The target was the bacterial molybdopterin biosynthesis protein Mog: MTGSHPQSTIPACVITVSDRCWRGEAEDLSGPLAARLLADYGIDASLLLVPDELEAIQEAIVSASKEGARLVFTTGGTGLAPRDVTPEATEALLSTRIHGLEDAMRRAGEGHAPAAALSRGLVGVTSRAPGGVLVVNAPGSSGGVKDAVGVIGPLVAHILDQLAGGDHPR

The starting design was a 64-residue minibinder: NVLTYFKIYPAELKNALRFYAYKVEKSKSEEEAIENVEEFIRRAKEILEGFKEDAKKEIKKEMQ

Structure prediction before any mutation:
Amino acid sequence: MTGSHPQSTIPACVITVSDRCWRGEAEDLSGPLAARLLADYGIDASLLLVPDELEAIQEAIVSASKEGARLVFTTGGTGLAPRDVTPEATEALLSTRIHGLEDAMRRAGEGHAPAAALSRGLVGVTSRAPGGVLVVNAPGSSGGVKDAVGVIGPLVAHILDQLAGGDHPR
Amino acid sequence: NVLTYFKIYPAELKNALRFYAYKVEKSKSEEEAIENVEEFIRRAKEILEGFKEDAKKEIKKEMQ
């Protein structure tokens, strides 16, 4: 069976941002979880791991985009710890933020973890042209990942359709 | 989506290996080191069994 397979998937990259995982001092459980959950929405994610460093995070997002990712989903680095810089790394790459989704992700987390209100994660696109990439910053916890995928997963295809010049309402 | 699963399991195994190697290296006694090795073995078996089960399901689907 060469050549012909069902291919209705959206290419993506899940990037775990964690100093401890990068140093091997913790097992990355959130990245694989995110990729599994995204698969339920027809999203096919590769996995990357980077330290909590602004340039490393930006390089990973840019590299994933160049390799064809339409969604870049980060987990970790969204809190108030001194080395939490994922939002700052991400903001420089976004042309347009989707504030409603940022708020929706926080609200989903607040239902079971009051500290979810402290998340500084962003949601936006690198460009509103057809090649634009959706970037989503999720918290590093498994609960935070579940909340973020639950909010954005149903909408990824619609967002990408709009970037492609569709006039379809959401 | 079979492609995502075949990416996930190797990444999980690599992550587990790195973590448990670190835990063994930082063990404070032979007893603690053995416990960490046993934890790795259980975790690796869990990952590999999950992979085998998903692969069997995908083979069965392709035969339909």

The site on Mog included a helical stretch carrying C21 and W22, a loop from G24 to D28, a helix presenting P32, A35, R36 and A39, and a strand bearing D44. The binder laid its first helix across these features, and its second helix reached the loop through R43. None of these binders was made or assayed, so every structure and outcome here is a computed prediction.

## Step 1: F19->M and R43->H

In the starting design, F19 on the binder's first helix rested against the target's E25, A26 and E27, while the binder's R43 formed a salt bridge with E27. This step made F19->M and R43->H together. Of the two designs, the starting one was predicted to be the better binder, and it was kept.

The variant could not be placed reliably on the target. Methionine lacks a broad aromatic face, and histidine is shorter than arginine and usually uncharged, so either mutation could have loosened the hold on the loop.

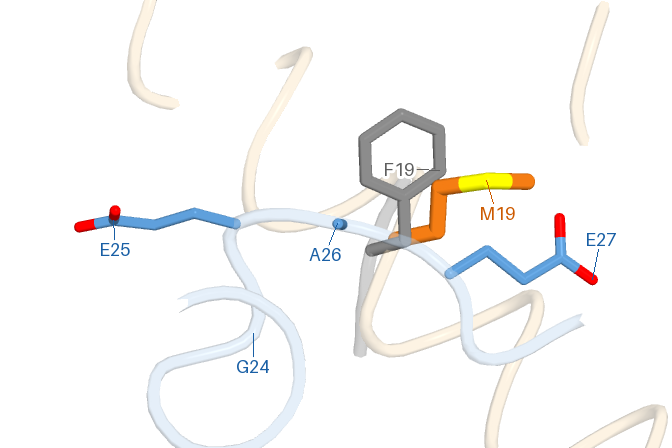
F19->M beside target G24 to E27, overlaid on the earlier pose, with the old side chain gray, the new one orange and target residues blue. Here and below, any dashes link polar atoms that lie close in one sampled model; only those that persist from model to model count as bonds in the text.

## Step 2: E12->P

The binder's E12, in the first helix, lay against the target's P32 and formed a salt bridge with its R36. The predicted effect of E12->P, judged against the best design so far, was a large reduction in binding.

No dependable binding mode emerged. Proline removes the negative charge and lacks the backbone NH that a helix needs for hydrogen bonding, so it may have cost both the ion pair and the local shape.

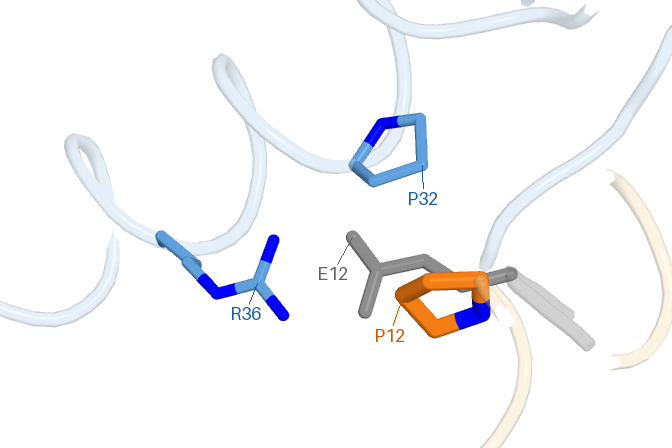
E12->P near target P32 and R36, overlaid on the earlier pose.

## Step 3: E12->K and Y22->R

Here E12->K changed the binder's partner for target R36, while Y22->R replaced a first-helix tyrosine that leaned on the target's G24 and E25. Introducing the pair decreased the predicted affinity, and the starting design stayed in place.

The variant's position on Mog was uncertain. Lysine at position 12 would face R36 with a like charge, a plausible source of trouble, but this step alone could not separate the two mutations.

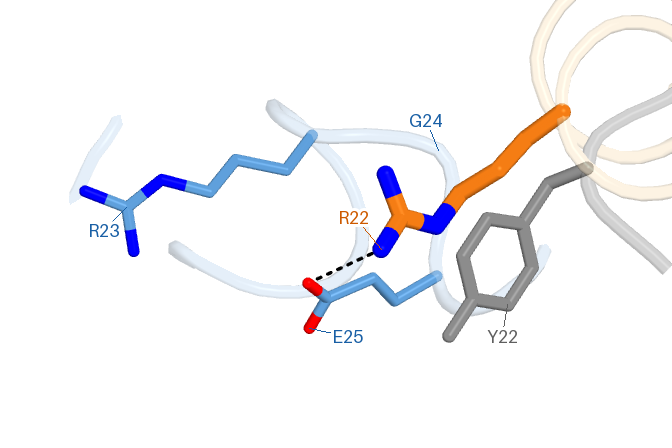
Y22->R beside target R23, G24 and E25.

## Step 4: A16->R

A16, on the binder's first helix, only grazed the target's E27. Once A16->R was made, the modelled interaction was severely undermined.

Arginine near a glutamate might seem a natural match, yet the model found no convincing arrangement for the complex. One possibility is that there was too little room for a long side chain, whatever its charge.

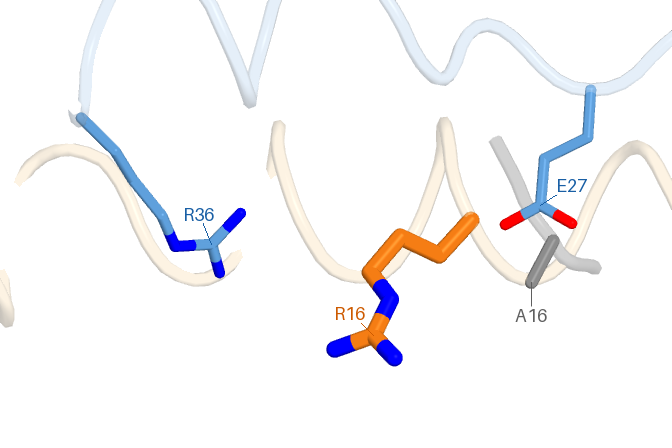
A16->R with target E27 and R36, overlaid on the earlier pose.

## Step 5: I8->M and R18->T

The binder's I8 nestled against P32, A35 and R36 on the target helix. Farther along the first helix, R18 hydrogen-bonded to the backbone of the target's C21 and W22. The computed verdict on I8->M with R18->T was detrimental.

The new contacts could not be established. Threonine was probably too short to reach the backbone that arginine had bound, and flexible methionine may have fitted less snugly than isoleucine. Neither could be blamed individually.

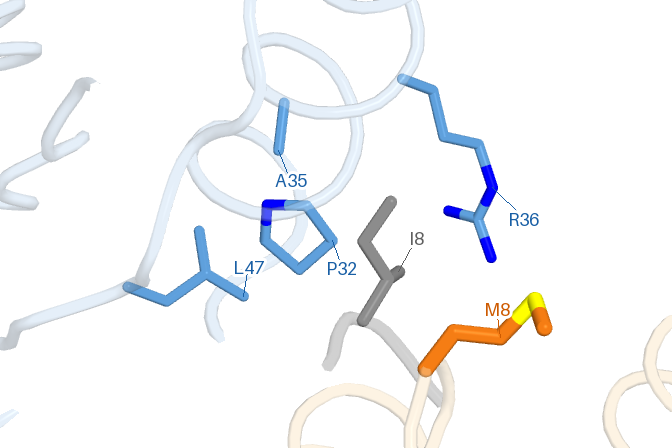
I8->M among target P32, A35, R36 and L47, overlaid on the earlier pose.

## Step 6: I8->P

I8->P changed only the binder isoleucine that sat on the target's P32, A35 and R36. The prediction was that this variant would come out behind the best design so far.

It had no well-defined placement. Proline offers less nonpolar reach and can distort a helix. Together with step 5, this suggested that isoleucine's shape suited the patch.

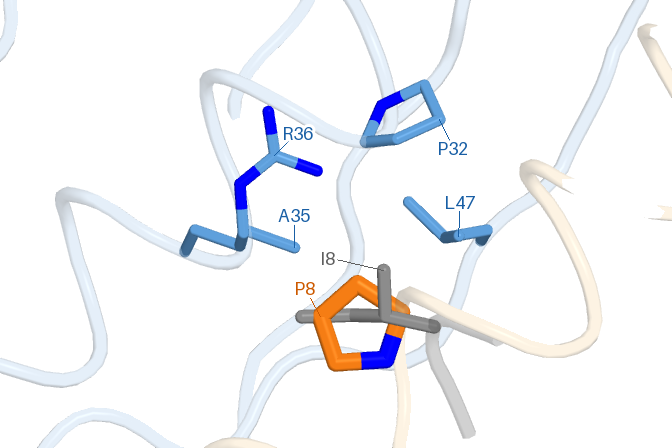
I8->P near target P32, A35, R36 and L47.

## Step 7: A16->L

A16->L put a nonpolar side chain where the binder's alanine had just brushed the target's E27. Between this variant and the best design so far, the latter was by far the better predicted binder.

Again the complex was poorly determined. Charged arginine and uncharged leucine had now both fared badly here, which pointed to size as the shared problem. A residue that makes little contact may still need to be small.

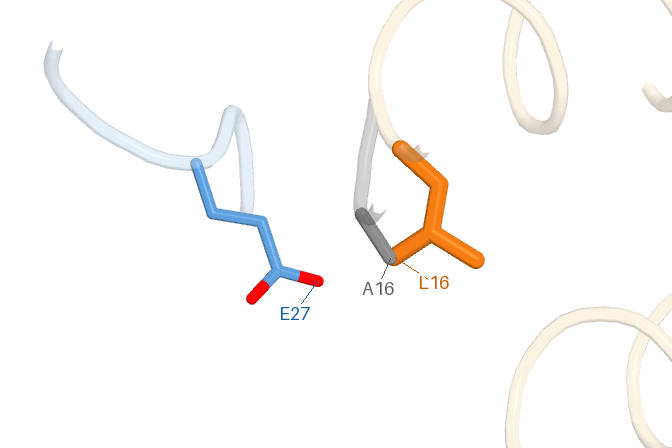
A16->L beside target E27.

## Step 8: K7->F and E12->W

Two first-helix residues formed salt bridges, K7 with the target's D44 and E12 with its R36. Judged against the best design so far, the computed effect of K7->F with E12->W was a steep drop in binding.

The model gave no trustworthy pose. Both ion pairs had been traded for bulky rings, and any added nonpolar surface apparently failed to compensate, although each mutation's share was unknown.

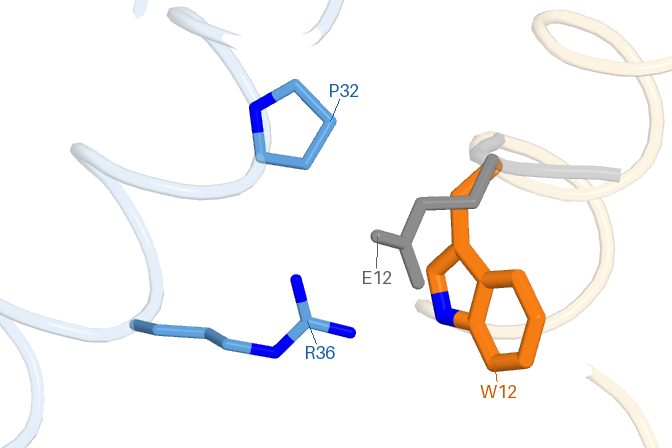
E12->W near target P32 and R36, overlaid on the earlier pose.

## Step 9: Y22->R

This step made Y22->R alone, replacing the binder tyrosine that touched the target's G24 and E25. Introducing it increased the predicted affinity, and the variant became the best design so far.

R22 kept the contact with G24. Elsewhere, the binder's T4, Y5 and R43 gained packing against the target's D44, A39 and E27, respectively. A positive side chain probably suited this acidic loop, although R22 showed no salt bridge at this stage. In hindsight, E12->K was the likely liability in step 3.

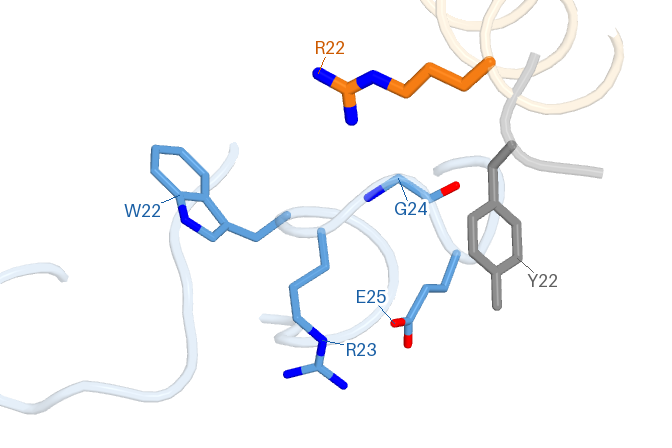
Y22->R beside target W22, R23, G24 and E25.

## Step 10: I34->K and K45->E

I34 and K45 lay on the binder's second helix, and neither had a lasting contact with Mog. With I34->K and K45->E in place, the predicted interaction was strengthened, and both were carried forward alongside R22.

The new residues made no consistent target contact either, so the contacts did not explain the gain. An effect on the binder's own fold was possible, but could not be assigned to either mutation.

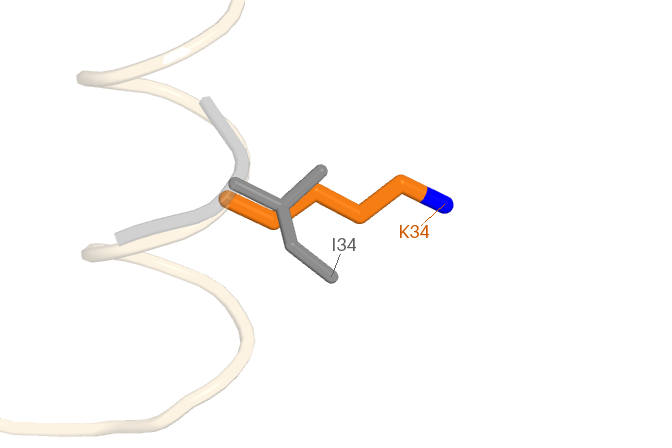
I34->K, with no target residue close enough to be drawn.

## Step 11: N1->F and K7->R

N1, in the loop at the binder's tip, touched the target's T9, and the binder's K7 paired with target D44. The variant carrying N1->F and K7->R was predicted to be strongly detrimental to binding, and it was dropped.

Its placement was unresolved. Arginine preserved the charge at position 7, so charge loss was not the explanation. Its larger end group may have fitted poorly, or the phenylalanine may have been responsible.

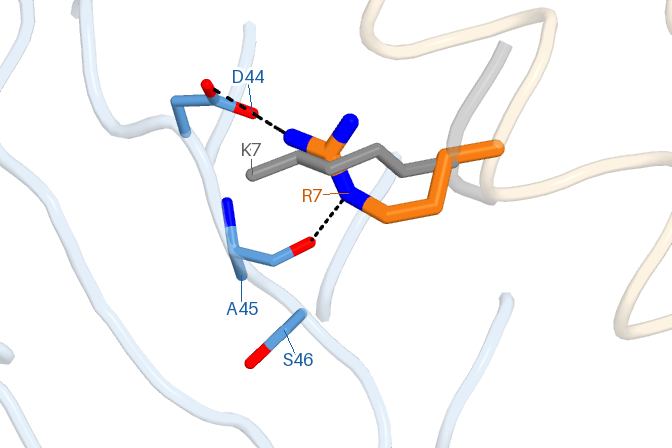
K7->R beside target D44, A45 and S46.

## Step 12: R18->P and F19->L

The binder's R18 bound the backbone of target C21 and W22, and its neighbor F19 covered the target loop around E25 and A26. With R18->P and F19->L, the variant was expected to finish far behind the best design so far.

No credible complex was obtained. Proline could not supply arginine's hydrogen bonds and may have bent the helix, while leucine gave up the aromatic ring. Their effects could not be told apart.

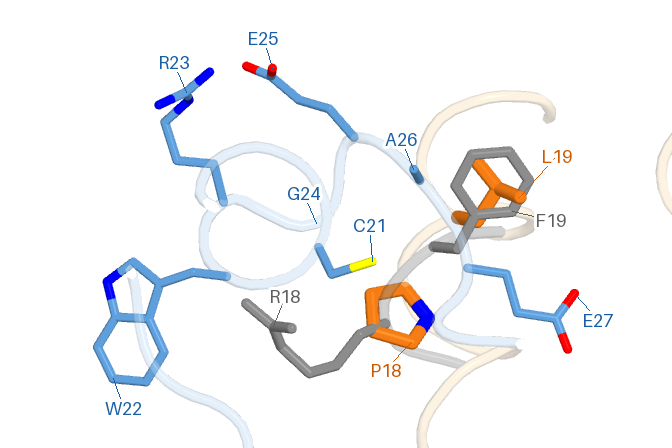
R18->P and F19->L along target C21 to E27.

## Step 13: E12->F

E12->F placed a ring at the binder position that had touched target P32 and paired with R36. Of the two designs, the best design so far was the much stronger binder in the prediction.

The variant settled into no clear pose. Phenylalanine might in principle stack against proline or arginine, but every replacement tried here had removed the negative charge, and every such variant had lost ground. The salt bridge was the likeliest common thread.

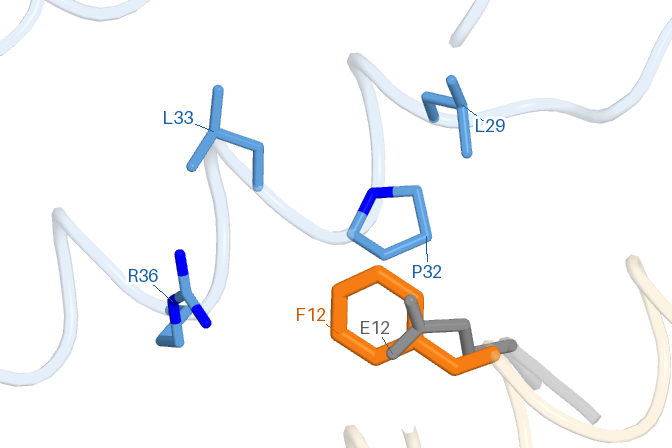
E12->F among target L29, P32, L33 and R36.

## Step 14: N15->S and E39->I

N15, on the binder's first helix, hydrogen-bonded to the backbone of target D28, whereas the binder's E39, on the second helix, had no regular target contact. The modelled effect of N15->S with E39->I was a reduction in binding, so the pair was not kept.

S15 retained the hydrogen bond, and I39 likewise had no steady partner on Mog. The binder's A16 gained packing against target E27, while its Y9 lost packing against target R36. These mixed changes did not clearly account for the result.

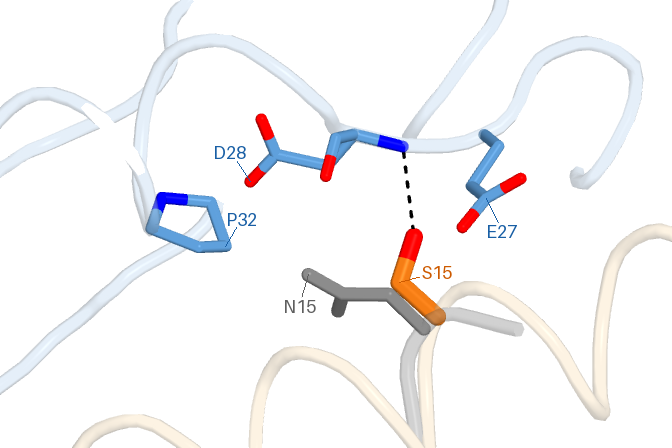
N15->S near target E27, D28 and P32.

## Step 15: N15->P and R43->M

N15->P altered the binder's link to the backbone of target D28, and R43->M replaced the arginine that both lay against and paired with target E27. Introducing them sharply decreased the predicted affinity.

The binding mode became uncertain. Neither new side chain could reproduce the old polar interaction, and proline again threatened the helix, so either or both may have mattered.

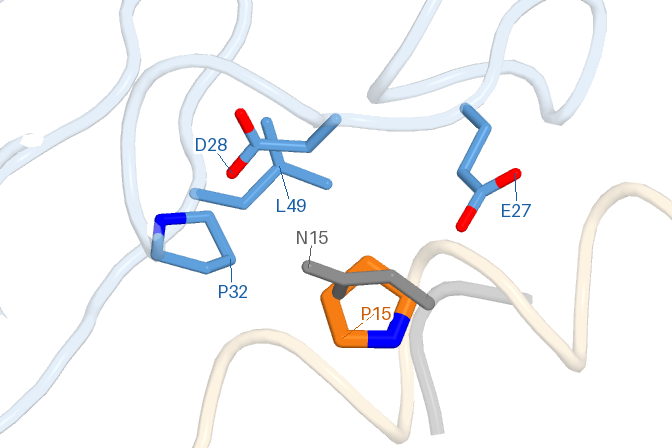
N15->P with target E27, D28, P32 and L49, overlaid on the earlier pose.

## Step 16: N15->S

N15->S was now made alone, at the binder residue that hydrogen-bonded to the target's D28 backbone. Once it was made, the computed interaction was strengthened, and this became the best design so far.

Serine kept the hydrogen bond and the binder's A16 packed against target E27, although the binder's E12 also came near that like-charged residue. The shorter side chain may have let the helix sit closer to the loop. The comparison implicated E39->I in the setback of step 14, perhaps through an effect on the binder's own helix.

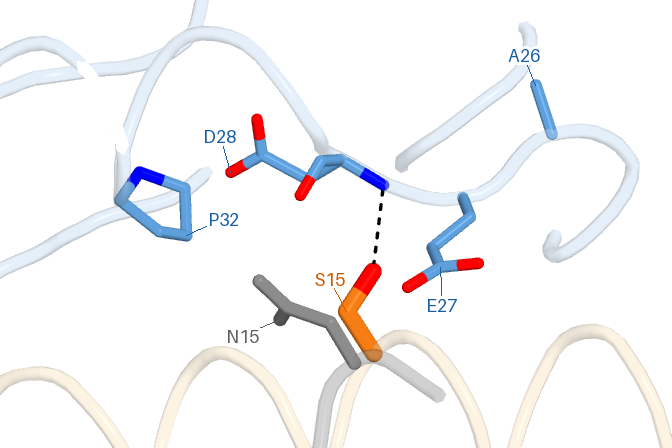
N15->S near target A26, E27, D28 and P32.

## Step 17: R18->K and A55->I

The binder's R18 reached the backbone of target C21 and W22, while A55 on its second helix had no persistent contact with Mog. The predicted verdict on R18->K with A55->I was beneficial, and both were kept.

K18 hydrogen-bonded to the W22 backbone and packed against G24, while I55 had no steady target contact. The binder's D54 gained a salt bridge with target R36, its N1 packed against target T9, and its E12 no longer crowded target E27. Packing of binder Y5 on target A39 and binder Y9 on target R36 was lost. A small shift toward better charge pairing may explain the gain, but neither mutation was tried alone.

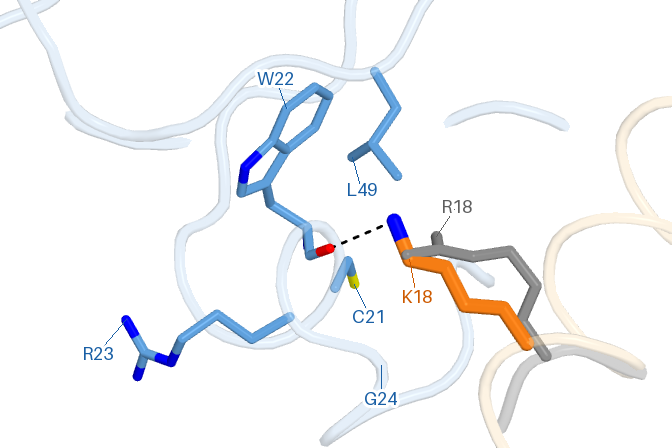
R18->K with target C21, W22, R23, G24 and L49.

## What Mog wants from a binder

The best design overall came from step 17 and carried N15->S, R18->K, Y22->R, I34->K, K45->E and A55->I: NVLTYFKIYPAELKSALKFYARKVEKSKSEEEAKENVEEFIRRAEEILEGFKEDIKKEIKKEMQ

It was predicted to bind far better than the starting design, and its interface was modelled with confidence.

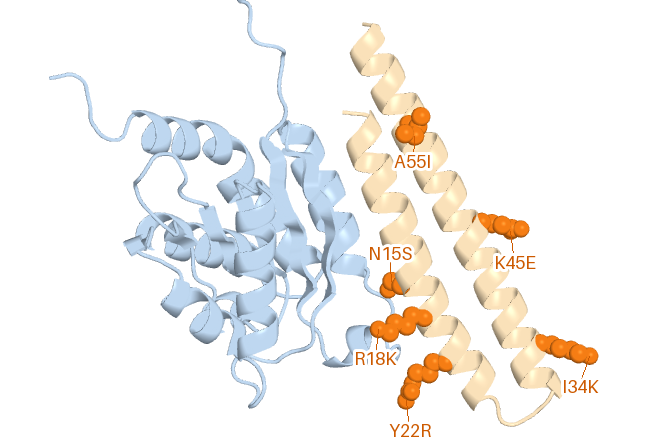
The whole final complex, with the target pale blue, the binder pale orange and side chains that differ from the start as orange spheres.

The predictions favored a binder whose first helix matched the charges along the site. Binder E12 paired with target R36, and D54 joined it from the second helix. Binder K7 and T4 engaged target D44, while R22 and R43 formed salt bridges with the target's E25 and E27 in the final model.

Between these charges, the favored design had nonpolar I8 on the target's P32, A35 and R36, A11 against its L47, and aromatic F19 over its E25 and A26. The target's backbone was served by a small polar serine at binder position 15 and a long basic side chain at 18. The support for K7, K18, F19 and R43 was less direct, since they were only changed alongside other residues.

The predictions argued against removing the negative charge at binder position 12, enlarging A16, or putting proline in the first helix. They also favored care away from the interface, where mutations with no steady target contact still shifted the computed binding.